# Mutations in a minibinder against a DUF4288 protein

The target is a DUF4288 domain-containing protein from Bacillaceae.

Target sequence: MYDLFSAKLLFESIPSPKVRPDKIFEERIVLIKAKDQDEVKKIIEKSFPEETFGNGDYGQTTKKLVAILDIFELVDNLEEEPLHLSEVYCRYLSFDEEISPKEAIEKYSLDK

Starting binder: MSKLRKILFAVSLFLEATEAKQQGGTNEEILDVFREAMEEYADDPELRKIAERNEAQMKKRLERNQ

In silico complex, binder last:
């Protein structure tokens, strides 16, 4: 029997060539159908591989998952609706100064 | 109420709890997010129940982290 979870994910966008440490982080919340939290983690790691996007002649940007910030079990029973891997929230996080992925994780994770 | 709206309500409460933590809130202030939702939606049993269950989950997590 599967349960429904919400997982808050932190992504980092890394320019290549790296001209400046202008890092943009992105929070996404996705819904995951799974048996437990360990399976949620495995599904997420398989479902969000690193992606690279071209910027024409100005280089490339690589987006990668850097952390699973939080996993919460949703208390309603799973329905037959196609909610698995649906994104229900997205926010870009921009900083005036350089911030490491570790610092971002500590700031935006409820578990720390 | 549709399942999606209930899911989005639950997600919004967890996001508000994150905001409380980022502003330096204590564990009790973080839990108050859910308790205030229970009062705000006292006449909506489904939303109140969601807030109650989400508070219980958060309380267990905050106690585990102490």
């Amino acid at each position: 029997m599967y349960d429904l979870f919400s997982a808050k994910l932190l992504f980092e966008s890394i320019p290549s060539p790296k001209v400046r440490p202008d890092k943009i982080f992105e929070e996404r919340i996705v819904l995951i159908k799974a048996k437990d939290q360990d399976e949620v983690k495995k599904i997420i790691e398989k479902s969000f591989p690193e992606e690279t996007f071209g910027n024409g002649d100005y280089g490339q940007t690589t987006k990668k998952l850097v952390a699973i910030l939080d996993i919460f079990e949703l208390v309603d029973n799973l329905e037959e609706e196609p909610l698995h891997l649906s994104e229900v929230y997205c926010r870009y996080l921009s900083f005036d100064e350089e911030i490491s992925p570790k610092e971002a994780i500590e700031k935006y994770s409820l578990d720390k | 109420m549709s399942k999606l709206r209930k899911i989005l309500f639950a997600v919004s409460l967890f996001l508000e709890a994150t905001e409380a933590k980022q502003q330096g809130g204590t564990n009790e202030e973080i839990l108050d997010v859910f308790r205030e939702a229970m009062e705000e939606y006292a006449d909506d049993p489904e939303l109140r129940k969601i807030a109650e269950r989400n508070e219980a989950q958060m309380k267990k997590r905050l106690e585990r982290n102490q």

All structures and binding outcomes here are computed predictions, not measurements.

## R64A

R64A, in the binder's third helix, gives a predicted gain over the starting design and is carried forward. Neither arginine nor alanine holds a lasting contact with the target, so the effect is presumably indirect. Binder V11 now meets target L74, and binder E19 forms a salt bridge with target R91, while binder I7, A17 and Q22 lose some packing.

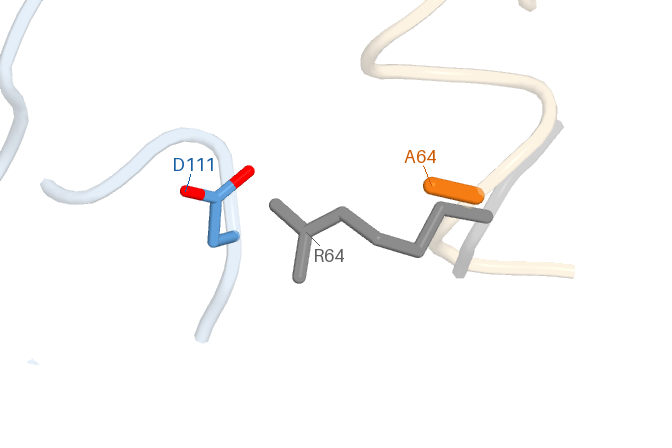
R64A, with the old side chain in gray, the new one in orange and target D111 in blue. In every panel, a dashed line is a polar contact in that particular model; the text counts only contacts that most of the models share.

## L15Y

L15Y leaves predicted affinity about level with the best design so far and is not kept. In the first helix, leucine rests against target I29 and Y89. Tyrosine keeps I29, gives up Y89, reaches target K8 and F72, and hydrogen-bonds to target S6. Binder R53 also leaves target V75, so gains and losses may cancel.

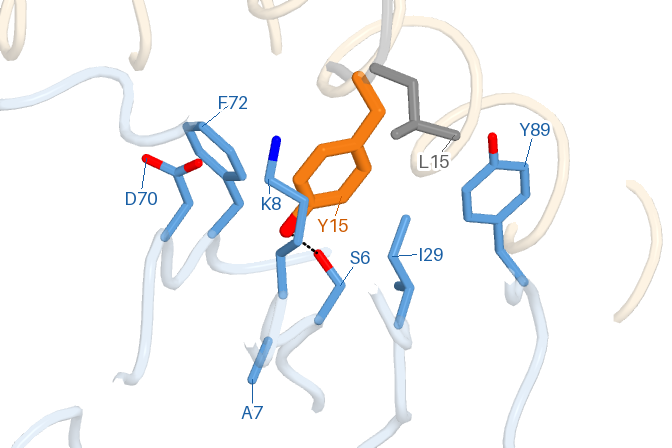
L15Y among target S6, K8, I29, F72 and Y89.

## Q22G

Q22G makes no appreciable difference to the modelled interaction, and glutamine stays. This first-helix glutamine lies against target Y108, whereas glycine only grazes target K107. The side chain's packing seems to contribute little.

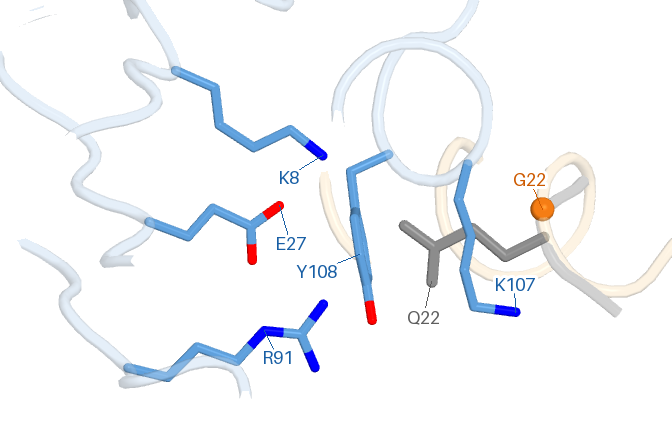
Q22G with target R91, K107 and Y108.

## Q22K

Q22K is predicted to weaken binding and is dropped. Lysine contacts target K107 as well as Y108, but brings its positive charge close to target R91, and binder V11 loses target L74. Since removing the side chain is tolerated, charge repulsion is a plausible cause.

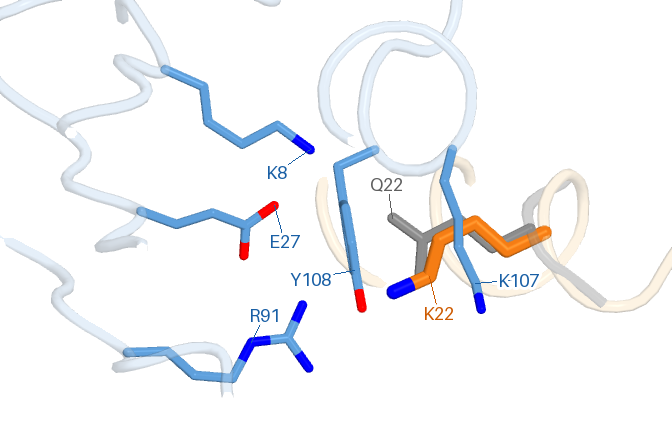
Q22K with target E27, R91, K107 and Y108.

## F14K

With F14K, predicted affinity is lower, so phenylalanine stays. Its ring extends from the first helix onto target F72, and with lysine the binder can no longer be placed reliably. A charged group is probably a poor partner for this aromatic surface.

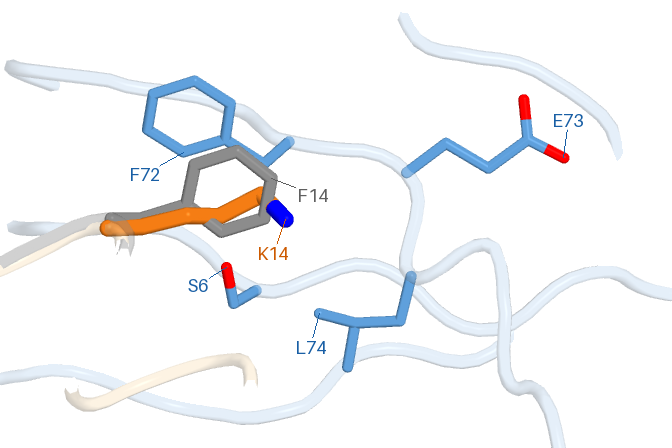
F14K beside target F72, E73 and L74.

## L15Y/R61Y

L15Y/R61Y brings a predicted loss and is set aside. In the third helix, binder R61 hydrogen-bonds to the backbone of target I71, lies against F72 and forms a salt bridge with D111. The mutant's binding geometry is uncertain. Because L15Y alone is neutral, the likelier cause is R61Y, which removes the charge that pairs with the aspartate.

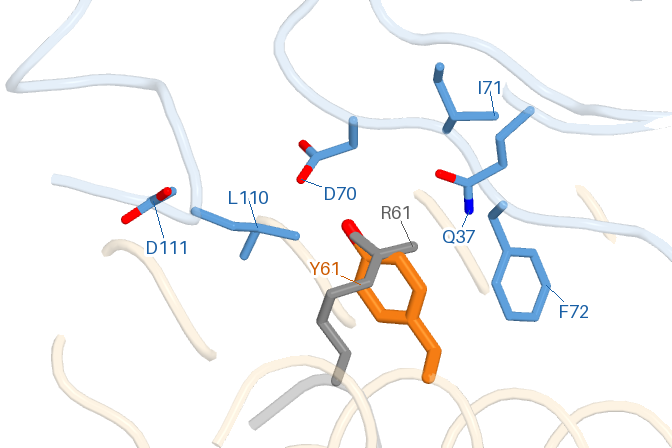
R61Y with target I71, F72 and D111.

## I7S

The modelled interaction gets weaker with I7S, which is discarded. Isoleucine in the first helix sits among target L4, L31 and L78, and no dependable arrangement emerges for the serine design. A polar hydroxyl probably suits this cluster of leucines poorly.

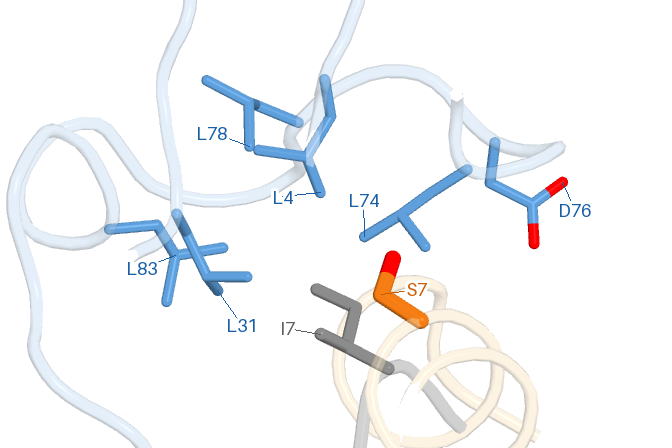
I7S among target L4, L31, L74 and L78.

## I7K/E46F/I50E/R53K

I7K/E46F/I50E/R53K produces a large predicted loss and is not kept. Binder I7 faces the target's leucine cluster. In the third helix, E46 has no lasting contact, I50 grazes target D76, and R53 meets target V75 and pairs with D76. The new contacts are uncertain. Lysine among leucines and glutamate near an aspartate could both be costly, but their effects cannot be separated.

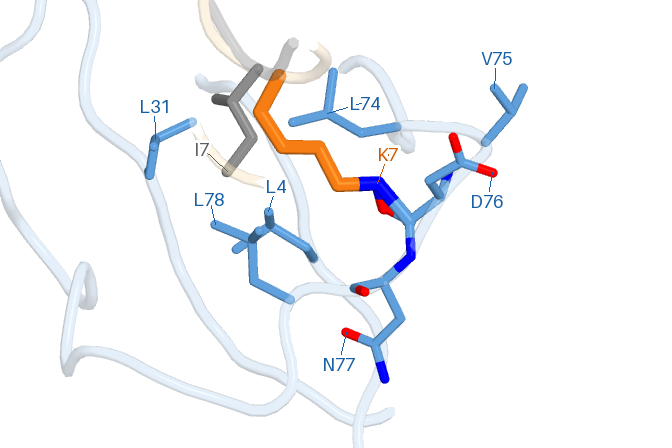
I7K with target L4, L31, D76 and L78.

## K3E/F14V/E46D/N65E

Predicted affinity falls with K3E/F14V/E46D/N65E, so the best design so far stands. Three of the replaced residues touch the target: K3 at target L78, F14 at F72, and N65 through a hydrogen bond to D111. The mutant has no reliable placement. Valine may fit F72 less well, and glutamate may repel D111.

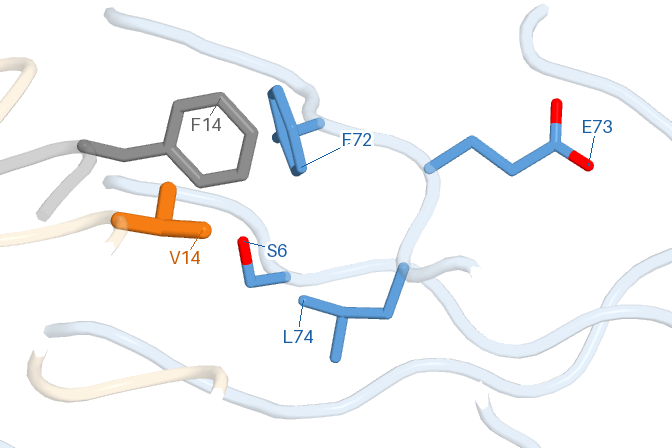
F14V beside target S6, F72 and L74.

## K3Y/L15Y/R53K/Q57K

K3Y/L15Y/R53K/Q57K weakens the modelled interaction and is dropped. Besides altering two first-helix contacts, it replaces binder R53, which pairs with target D76, and binder Q57, which hydrogen-bonds to the backbone of target E73. Lysines may not reproduce these geometries, but with the new arrangement uncertain, the cause stays open.

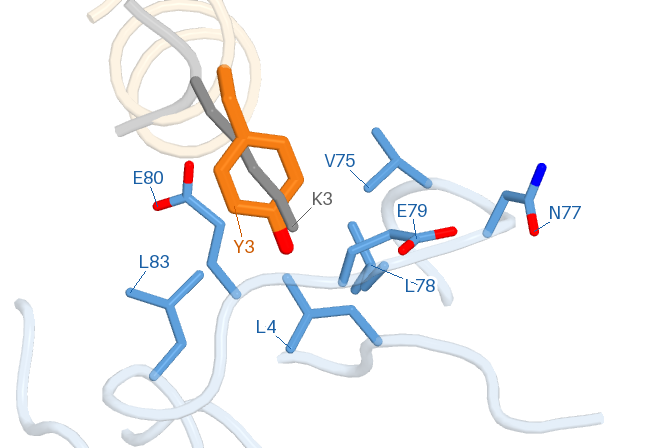
K3Y near target L78, E80 and L83.

## N54A

N54A is predicted to strengthen binding and joins R64A in the best design so far. Neither residue at this third-helix position steadily touches the target. Binder K3 and I7 lose target L78, and binder L15 loses target I29, so the contacts do not explain the gain. Alanine's greater preference for helices may help.

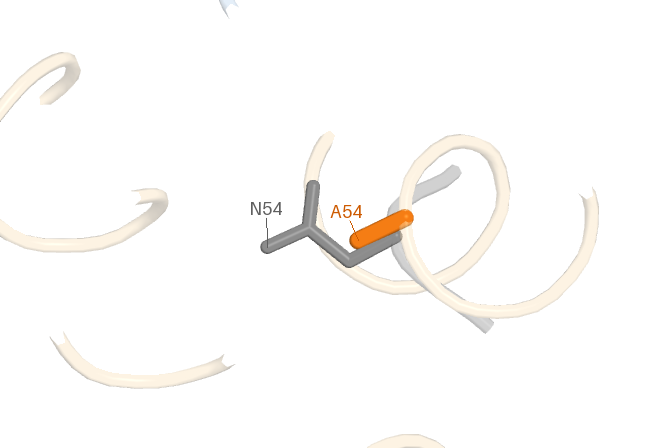
N54A, with no target residue near enough to be drawn.

## K3V/I7A/T18Q/M58L

Predicted affinity is higher with K3V/I7A/T18Q/M58L, and all four mutations are carried forward. Binder position 3 trades target E81 for L78 and L83, natural partners for valine. A7 only brushes the target where isoleucine rested on L4 and L31, but binder L4 and A10 gain target L83 and L74, respectively.

Farther along the first helix, Q18 keeps threonine's hydrogen bond to target K8. The longer side chain leaves target F72, bonds to the K107 backbone and lies against Y108 and L110. In the third helix, L58 retains methionine's contacts with target F72 and L110. The gain comes despite lost polar contacts with target R91, and no single mutation can be credited.

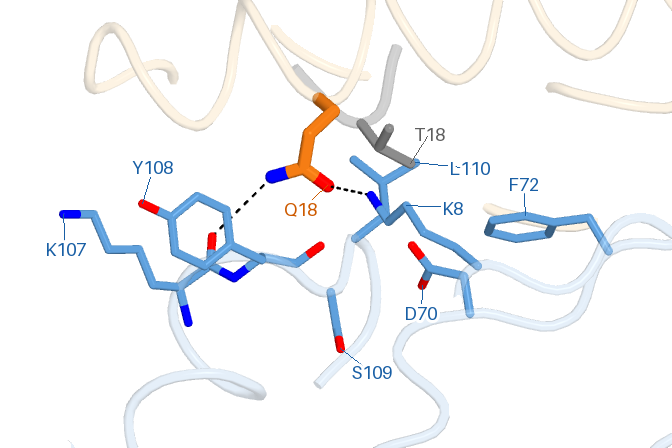
T18Q among target K8, K107, Y108 and L110.

## V3K/Q18F

V3K/Q18F gives a predicted loss and is not kept. Lysine exchanges valine's nonpolar partners for target E81 and a hydrogen bond to the target D76 backbone. Phenylalanine touches target Y108 and S109, but its ring cannot make glutamine's hydrogen bonds to K8 and K107. Either exchange could account for the result.

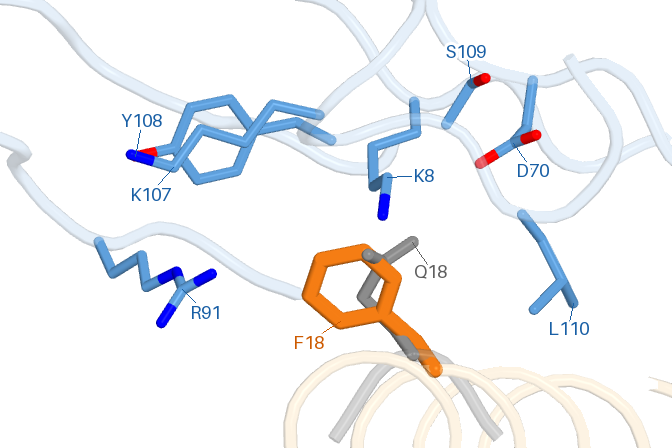
Q18F with target K8, K107, Y108 and S109.

## L4M/L8E/A10F/L62M

The modelled interaction gets much weaker with L4M/L8E/A10F/L62M, and the design is discarded. Binder position 4 shifts from target L83 to V88, while positions 8 and 62 lose their respective contacts with target V88 and D111. Binder F10 spreads beyond alanine's partner, target L74, onto F72 and E73. A charge in place of nonpolar L8, or crowding by the new ring, may outweigh that added contact.

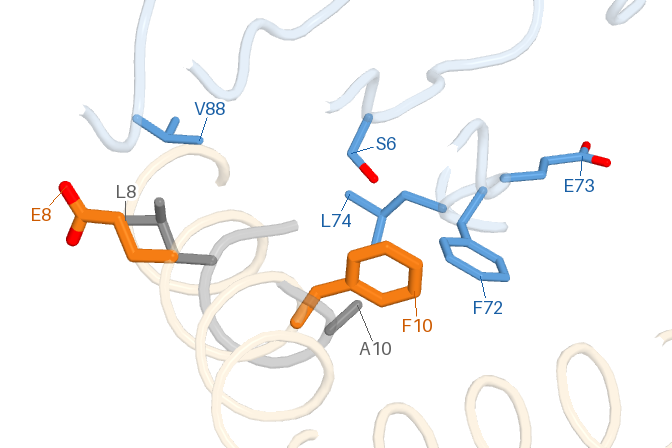
A10F and L8E with target F72, E73, L74 and V88.

## A10G/F14L

A10G/F14L yields a predicted gain and becomes the best design so far. Both residues shrink: G10 only skims target L74, and L14 keeps target F72 while giving up L74 and L110. Elsewhere, binder A7 reaches target L31, binder Q22 meets target K107, and binder R53 bonds to the target L74 backbone. Binder R61 loses target F72 and its salt bridge with D111. Less bulk here may let neighboring residues settle against the target.

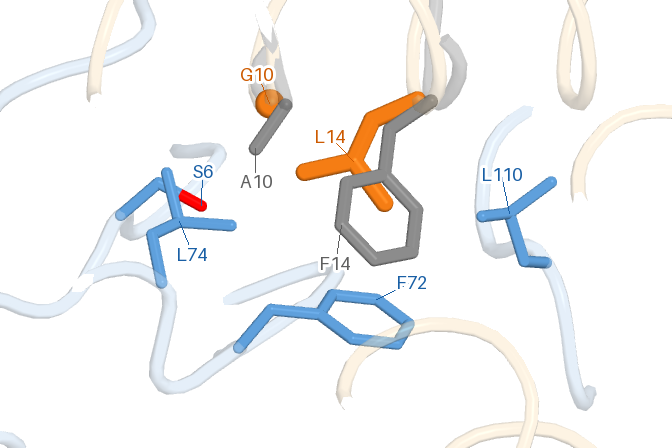
F14L and A10G beside target F72, L74 and L110.

## V3I/A17I

With V3I/A17I, predicted affinity is far lower, and neither mutation is kept. The larger residues retain the same partners: target L78 and L83 for position 3, and target L110 for position 17. Binder Q18, however, loses target Y108 and its K107 backbone bond, while gaining a bond to target E27. Added bulk may displace this end of the first helix, though the contacts hardly explain so large a loss.

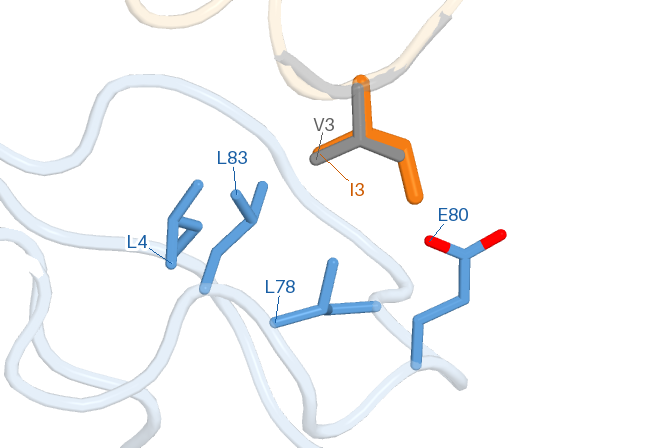
V3I near target L4, L78 and L83.

## K21R

K21R is predicted to weaken binding, so lysine stays. From the first helix, lysine hydrogen-bonds to the target backbone at E106 and S109, whereas arginine bonds at L110. Binder A17 loses target L110, and binder Q18 and Q22 lose target K107. With charge unchanged, the shape of the charged group appears to matter.

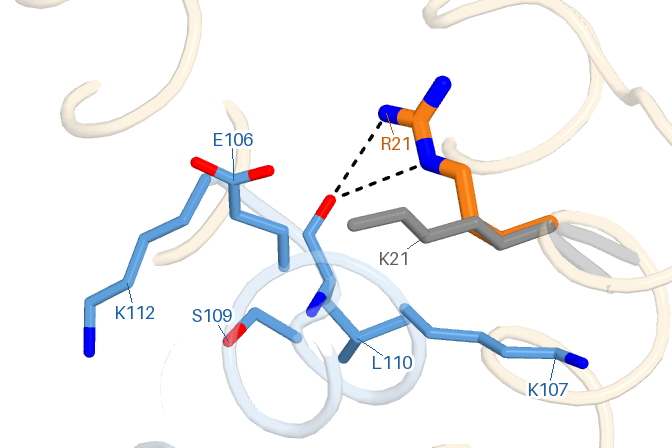
K21R with target E106, K107, S109 and L110.

## A7P/L8I/G10L/L15V

A large predicted loss follows A7P/L8I/G10L/L15V, which is set aside. Binder P7 and L10 both press against target L74, but I8 loses target V88, and V15 keeps target Y89 without I29. Proline and two β-branched residues may strain the first helix, and leucine may crowd position 10. None of these effects is isolated.

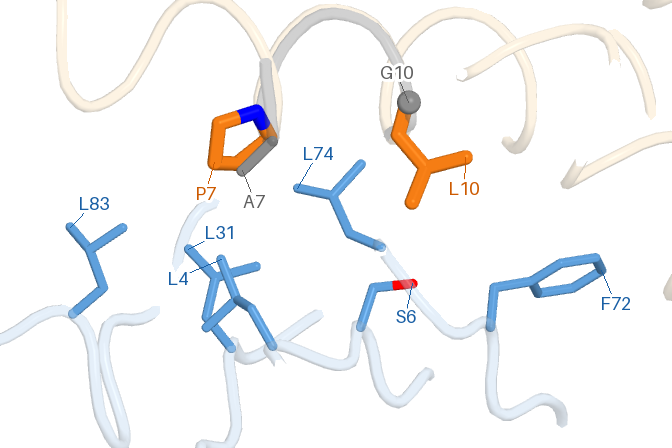
A7P and G10L among target L4, L31, F72 and L74.

## L14P

L14P leaves the modelled interaction essentially unchanged and is not adopted. Proline, like leucine, rests on target F72. Binder A54 gains contact with that ring, while binder K6 loses target V75 and binder R53 loses its salt bridge with target E73. Proline usually disturbs helices, but retaining a nonpolar contact may suffice here.

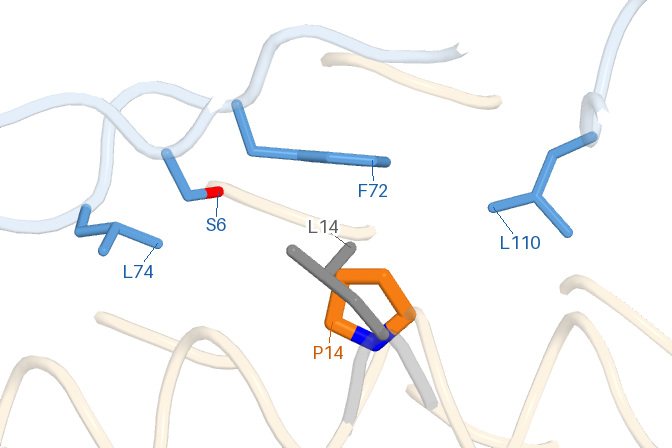
L14P beside target F72, L74 and L110.

## K3V/I7A/A10G/F14L/T18Q/N54A/M58L/R64A

The best design overall combines these eight mutations, and its predicted affinity is far higher than that of the starting binder.

Final binder: MSVLRKALFGVSLLLEAQEAKQQGGTNEEILDVFREAMEEYADDPELRKIAERAEAQLKKRLEANQ

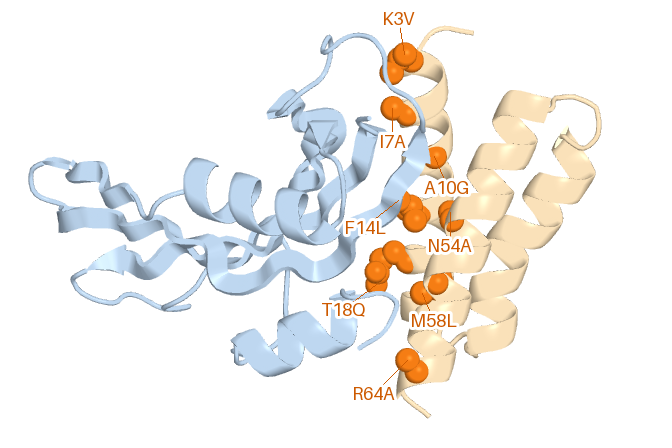
The final complex, with the target in pale blue, the binder in pale orange and side chains that differ from the start as orange spheres.

## What the target wants from a binder

The predictions favor a first helix with a nonpolar face of modest bulk. Binder V3 and L4 meet target L83, binder L8, V11 and L15 cover the patch of target I29, V88 and Y89, and binder L14 rests on target F72. Small residues at binder positions 7, 10 and 17 seem to suit the fit, although that evidence comes from combined mutations.

Around this face, the predictions favor well-placed hydrogen-bonding groups. Binder Q18 reaches target K8 and the K107 backbone, and binder K21 reaches the target backbone at E106 and S109. In the third helix, R53, Q57 and R61 bond to the backbone of the target strand from I71 to L74, with R53 also pairing with target E73 and D76. Binder L58 supplies nonpolar contact with target F72 and L110, and alanine is favored at binder positions 54 and 64, which make no lasting contact.

The single mutations to avoid, by these predictions, are serine at binder position 7, lysine at 14 or 22, and arginine at 21. With less certainty, the predictions also disfavor charge at 7 or 8, bulk at 10 or 17, and removal of the hydrogen-bonding side chains of Q18 and R61.